# Side-chain swaps in a nanobody against a DUF4286 family protein

The target is a DUF4286 family protein from a Chitinophagaceae bacterium.

Target sequence: MIVYNITMQVSWAVHVAWRQWLADEYLPAILATGLFTHYQLVRVMEVDEEEGATYAMQLYSSDIQTFREFRNSHLPGLQNIERNLWGDNVFSFNSLMEVIN

Starting nanobody sequence: EVQLAESGGGLVEPGGSLRLSCAASGRLSDFISMGWGRQAPGKQRELVATISRSGKEIYVDSVKGRFTISRDNAKNTVYLQMNSLKPEDTAVYYCNAFYLDERGYFEDSWGQGTQVTVSS

Every structure and binding outcome described here comes from computation, and none has been measured.

## The CDR loops and their edges

Q: The starting nanobody is the first template, the design each mutant is built on and compared with. Its Y59 in CDR2 grazes target A17, and its Y105 in CDR3 rests on target S73. What do Y59F and Y105E do?

A: Predicted affinity decreases sharply, so the template stays. The nanobody shifts on the target, F59 holds no contact, and E105 only brushes target Q79. Losing the ring against S73 may matter, though the two swaps cannot be separated.

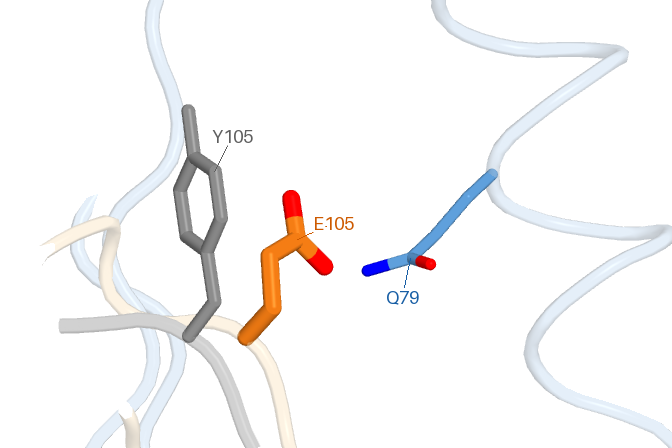
Y105E near target Q79, with the old binder laid onto the new pose, the old side chain gray, the new one orange and target residues blue. These views use one predicted model apiece and draw its polar contacts as dashes; the description keeps to bonds found in a majority of the models.

Q: Neither L100 nor E107 in CDR3 makes a lasting contact with the target. What follows from L100K with E107G?

A: This mutant is a much poorer predicted binder. K100 forms a salt bridge with target E49 but lies near the positive target R43, and binder K56 stops packing against target D24. Charge repulsion may contribute, as may a looser loop around G107, which also has no stable contact.

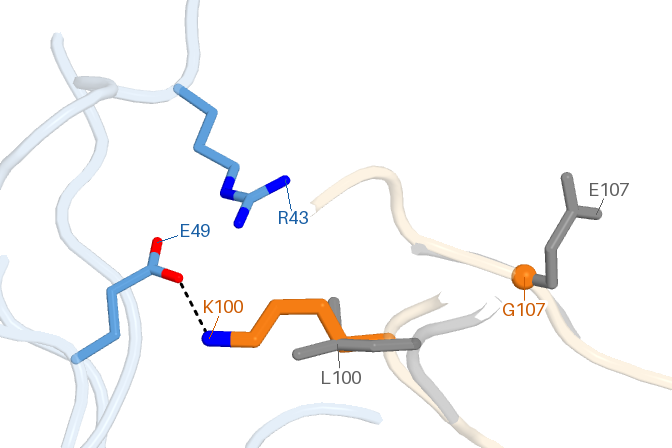
L100K and E107G with target R43 and E49, the old binder overlaid on the new pose.

Q: S33 in CDR1 hydrogen-bonds to target E25, while D108 in CDR3 lies against target N80 and I81 and hydrogen-bonds to N84. How does the S33V, D108P mutant fare?

A: It is predicted to bind far more weakly, and it cannot be placed reliably on the target. Neither new side chain can form a hydrogen bond, and proline also restricts the backbone, so either swap could be responsible.

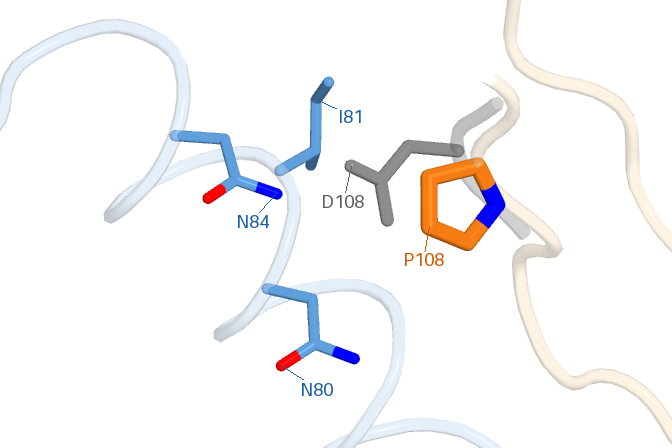
D108P beside target N80, I81 and N84, with the mutant laid onto the template's pose.

Q: In CDR3, Y105 touches target S73, and F106 nestles among target A29, T33, H74, G77 and L78. What about Y105K with F106Y?

A: The predicted effect is strongly negative, and no convincing binding arrangement emerges. The added hydroxyl at 106 may be hard to bury in a fairly nonpolar site, and position 105 again loses its ring.

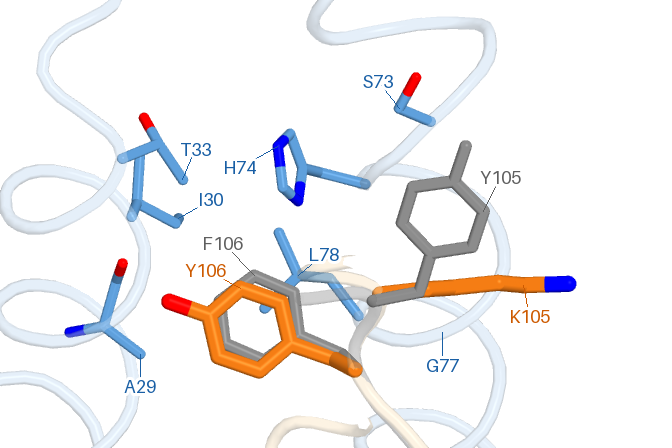
F106Y and Y105K near target A29, T33, S73, H74 and L78, with the mutant overlaid on the template's pose.

Q: R53 in CDR2 and E102 in CDR3 have no regular partner on the target. What happens with R53S and E102S?

A: Predicted affinity increases, and this mutant becomes the template. Neither serine settles against the target, so the contacts do not explain the gain.

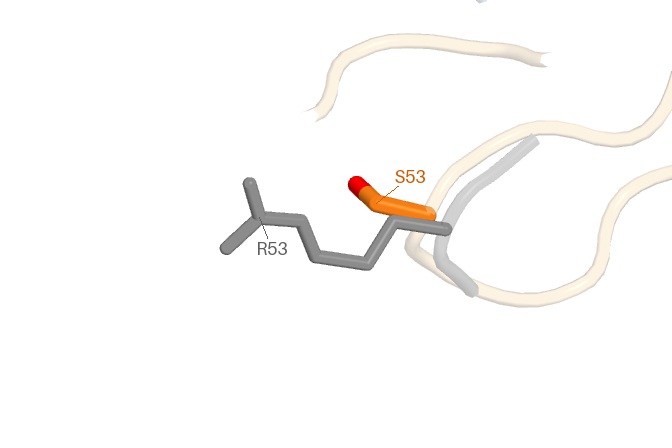
R53S, with no target residue close enough to be drawn.

## CDR3 and CDR2 against the target's helices

Q: Binder D108 now touches target I81 and hydrogen-bonds to N84, while E57 in CDR2 holds no contact. How do E57L and D108M change things?

A: The mutant is predicted to bind more weakly and is set aside. L57 finds no partner, M108 lies against target I81 and L85, and framework W110 loses its own contact with L85. Methionine's packing probably fails to repay that loss and the missing hydrogen bond to N84.

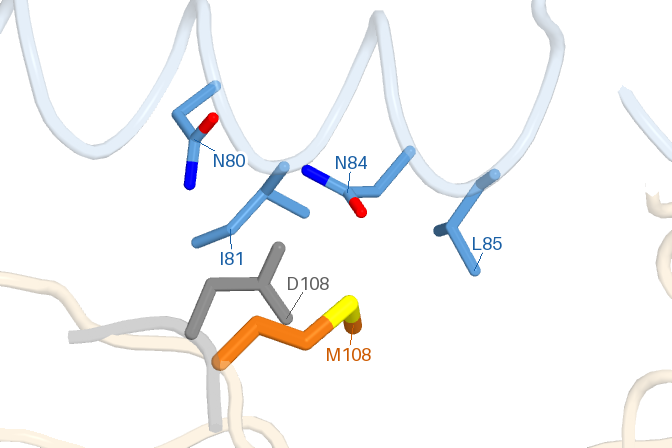
D108M with target N80, I81, N84 and L85.

Q: G104 in CDR3 skims target H74, and binder F106 fills the site formed by target A29, T33, H74, G77 and L78. What comes of G104S with F106I?

A: There is a large decrease in predicted affinity. S104 still skims H74, while I106 reaches the same residues as phenylalanine and adds a backbone hydrogen bond to H74. Binder I32 and F98 gain packing against target A29, as does binder L47 against target L85. These contacts do not account for the loss, but a branched side chain may fill the site less well than a flat ring.

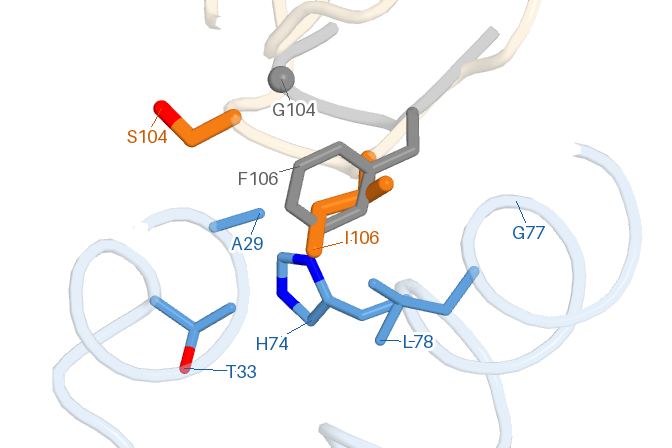
F106I and G104S with target A29, T33, H74, G77 and L78.

Q: K56 in CDR2 leans on target D24 and forms a salt bridge with it. What if K56R is paired with F106V, at the site between target A29 and L78?

A: A far poorer predicted binder results, with an uncertain position on the target. Arginine keeps the positive charge, whereas valine is much smaller than phenylalanine. An underfilled site at 106 seems the likelier cause, though this mutant does not isolate it.

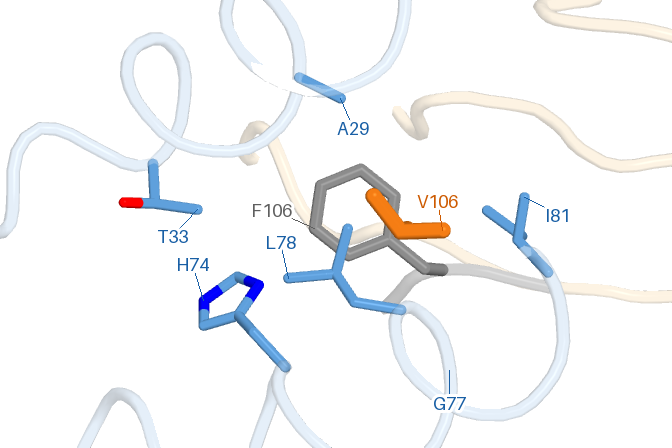
F106V with target A29, T33, H74, G77, L78 and I81.

Q: F98 and D108 in CDR3 both touch target I81, and D108 also hydrogen-bonds to target N84. What is the effect of F98V with D108Y?

A: Predicted affinity decreases steeply, and the modelled complex is unreliable. Valine may leave a gap beside I81, while tyrosine may be too bulky to take over aspartate's short polar link.

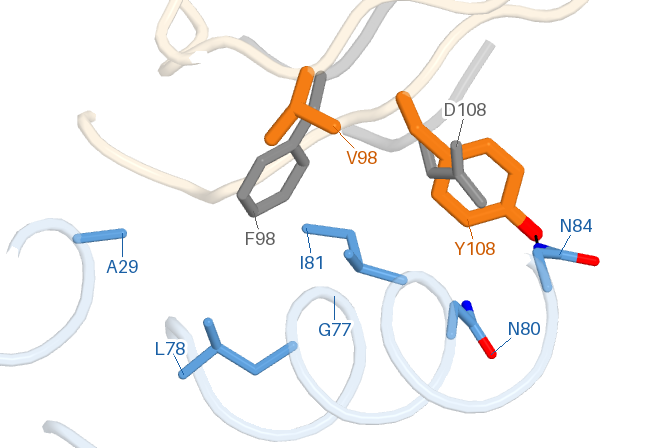
D108Y and F98V near target A29, L78, N80, I81 and N84.

Q: I51 in CDR2 has only a glancing contact with target E25. How does I51L do alongside F106L, which replaces the ring against target A29, T33, H74, G77 and L78?

A: This pair is predicted to bind much more weakly. L51 remains marginal, and L106 loses G77, keeps its other neighbors and gains a backbone hydrogen bond to H74. The extra packing by binder I32, L47 and F98 seen in the F106I mutant returns. Hydrophobicity alone appears insufficient at 106, where phenylalanine's shape may be what counts.

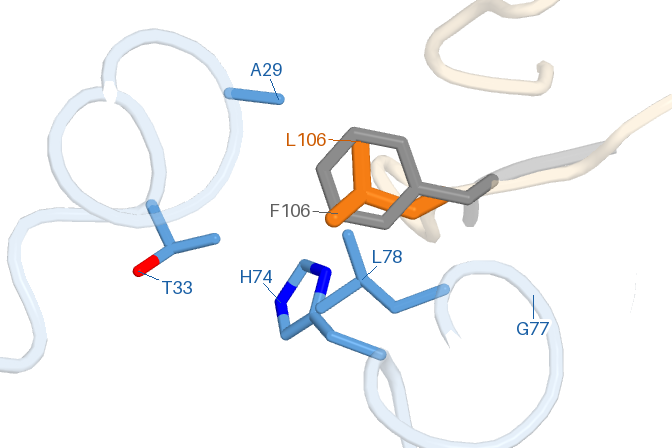
F106L with target A29, T33, H74, G77 and L78.

Q: I58 in CDR2 sits against target A17, Q20 and W21, and binder D108 meets target I81 and N84. What do I58V and D108Y do together?

A: Their predicted effect is heavily negative, leaving no trustworthy pose. Valine is a carbon shorter than isoleucine and may cover the helix less fully, but the tyrosine at 108 could explain the result by itself.

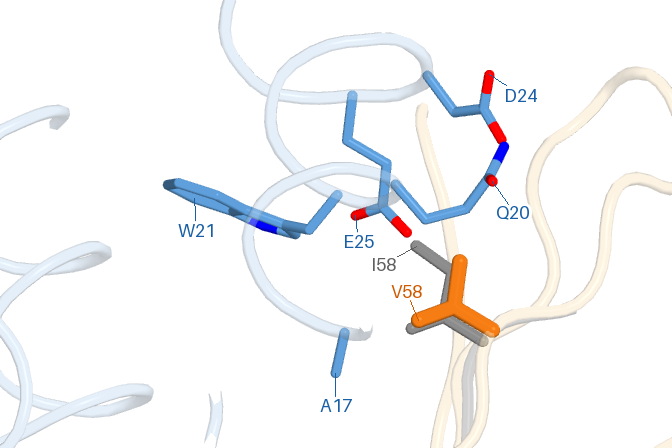
I58V with target A17, Q20, W21, D24 and E25.

Q: T50 in CDR2 hydrogen-bonds to target E25, as binder D108 does to target N84. What if both become tyrosine, through T50Y and D108Y?

A: The mutant is a much poorer predicted binder, and its placement is unresolved. Tyrosine can form hydrogen bonds, but its hydroxyl sits far from the backbone and probably overshoots partners that short side chains reach.

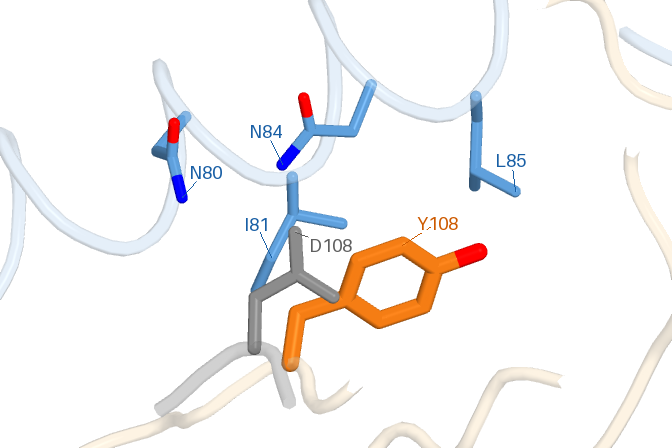
D108Y with target N80, I81, N84 and L85.

## Between target A29 and I81

Q: I32 in CDR1 just reaches target A29, and F98 in CDR3 rests on target I81. How does the I32V, F98I mutant compare with the template?

A: It is predicted to bind far more weakly, with no dependable structure from which to read contacts. Both swaps remove nonpolar bulk, which may leave the middle of the interface loosely packed.

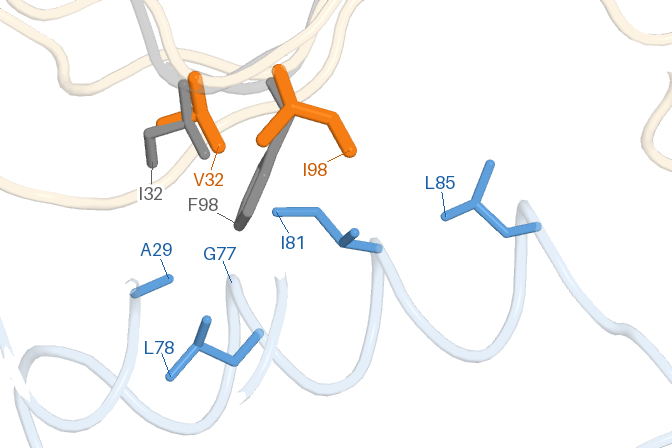
F98I and I32V with target A29, G77, L78, I81 and L85.

Q: L28 in CDR1 has no consistent target contact, while binder F98 touches target I81. What happens with L28I and F98W?

A: Predicted affinity increases greatly, and both swaps join the template. I28 still holds no contact. W98 keeps I81, extends to target E25, Y26 and A29, and hydrogen-bonds to E25, which binder S52 now also touches. Tryptophan is the likely source of the gain, since its broad ring can span the helices and offers an NH to the glutamate, but L28I may contribute.

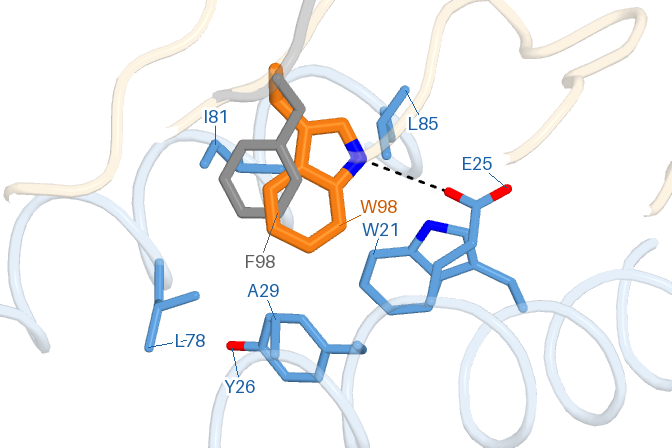
F98W with target W21, E25, Y26, A29, L78, I81 and L85.

Q: Binder W98 hydrogen-bonds to target E25 and lies against E25, Y26, A29 and I81, while binder E107 brushes I81. What does W98F with E107A do?

A: The predicted effect is strongly negative, so the template keeps W98 and E107. F98 touches target L78 and I81 but cannot bond to E25, A107 holds no contact, and binder S52 loses its packing on E25. This supports a role for tryptophan, although E107A may share the blame, since the E107G mutant also does badly.

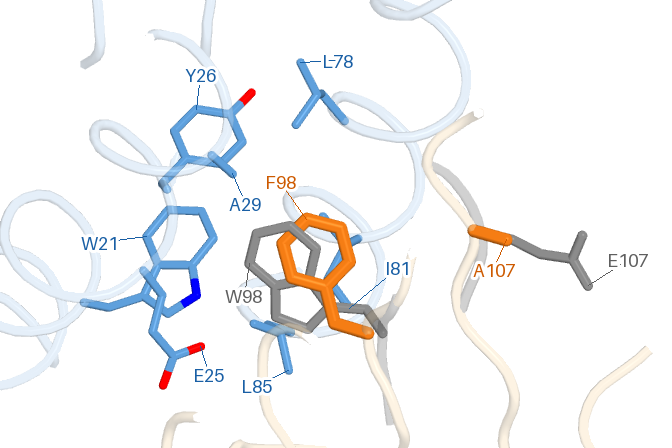
W98F and E107A with target W21, E25, Y26, A29, L78, I81 and L85.

## The target helix from A17 to E25

Q: S33 in CDR1 touches and hydrogen-bonds to target E25, and I58 in CDR2 covers target A17, Q20 and W21. What comes of S33R with I58K?

A: Predicted affinity decreases markedly, and no clear binding mode is found. Positive charges might seem suited to target D24 and E25, but arginine probably crowds a space that fits serine, and lysine puts a charge on a largely nonpolar patch.

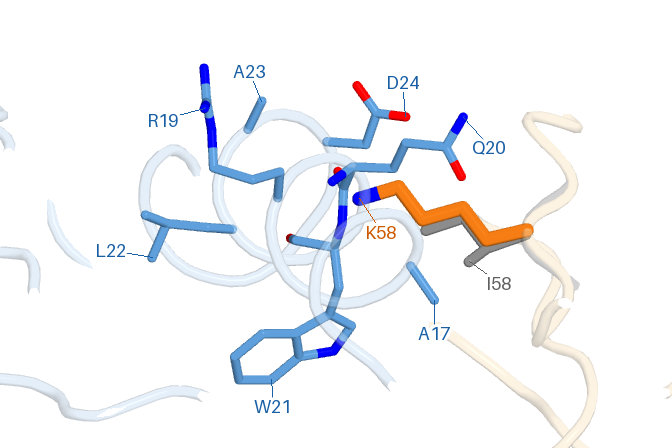
I58K near target A17, Q20, W21 and D24, with the mutant laid onto the template's pose.

Q: In CDR2, S52 lies against target E25, and K56 touches target D24 and forms a salt bridge with it. How do S52L and K56T fare?

A: The mutant is a poorer predicted binder and is not kept. L52 touches D24 and E25, while T56 only grazes target Q20 and D24. Binder E57 gains a backbone hydrogen bond to Q20, and W98 reaches target L78. However, binder T50 and W98 lose their hydrogen bonds to E25, and S33 loses its packing there. The lost salt bridge and the disturbed bonding around E25 probably outweigh the new contacts.

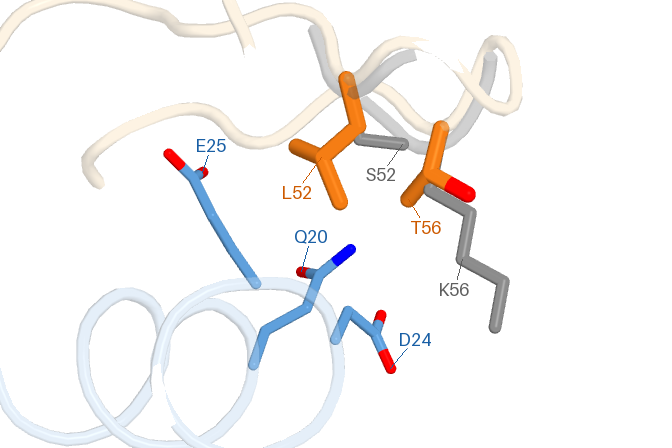
S52L and K56T with target Q20, D24 and E25.

## The interface as a whole

The best design carries L28I, R53S, F98W and E102S. It is predicted to bind far more tightly than the starting nanobody, and its interface is modelled with confidence.

Final sequence: EVQLAESGGGLVEPGGSLRLSCAASGRISDFISMGWGRQAPGKQRELVATISSSGKEIYVDSVKGRFTISRDNAKNTVYLQMNSLKPEDTAVYYCNAWYLDSRGYFEDSWGQGTQVTVSS

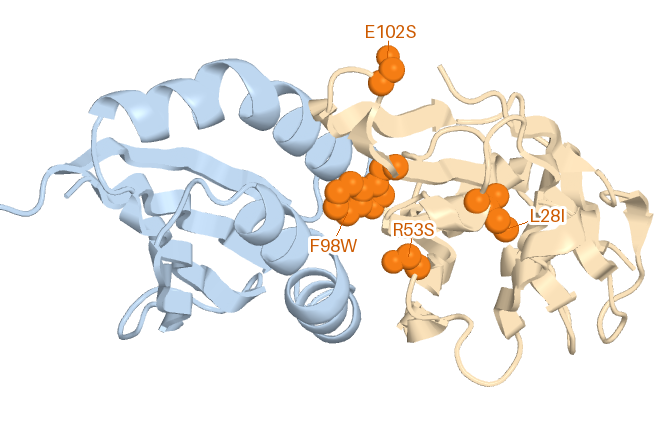
The whole final complex, with the target pale blue, the binder pale orange and side chains that differ from the start as orange spheres.

The predictions favor a binder with aromatic anchors in CDR3: tryptophan at 98, reaching from target E25 to I81, and phenylalanine at 106, among target A29, T33, H74, G77 and L78. Around target E25 they favor small hydroxyl side chains at binder positions 33, 50 and 52. Nearby, K56 supplies a positive charge for target D24, and I58 gives nonpolar cover to target A17, Q20 and W21.

Elsewhere the favored design keeps Y105 on target S73 and the short, polar D108 hydrogen-bonded to target N80 and N84. Framework Q44, R45, L47 and W110 meet the target stretch from N84 to D88, though no mutant tests them.

The predictions disfavor smaller side chains at 98, aliphatic residues or tyrosine at 106, charges at 105, proline or bulky residues at 108, and large side chains at 33, 50 or 52. Because every mutant pairs two swaps, these preferences are inferences, and they are firmest at 98, 106 and 108, where several mutants agree.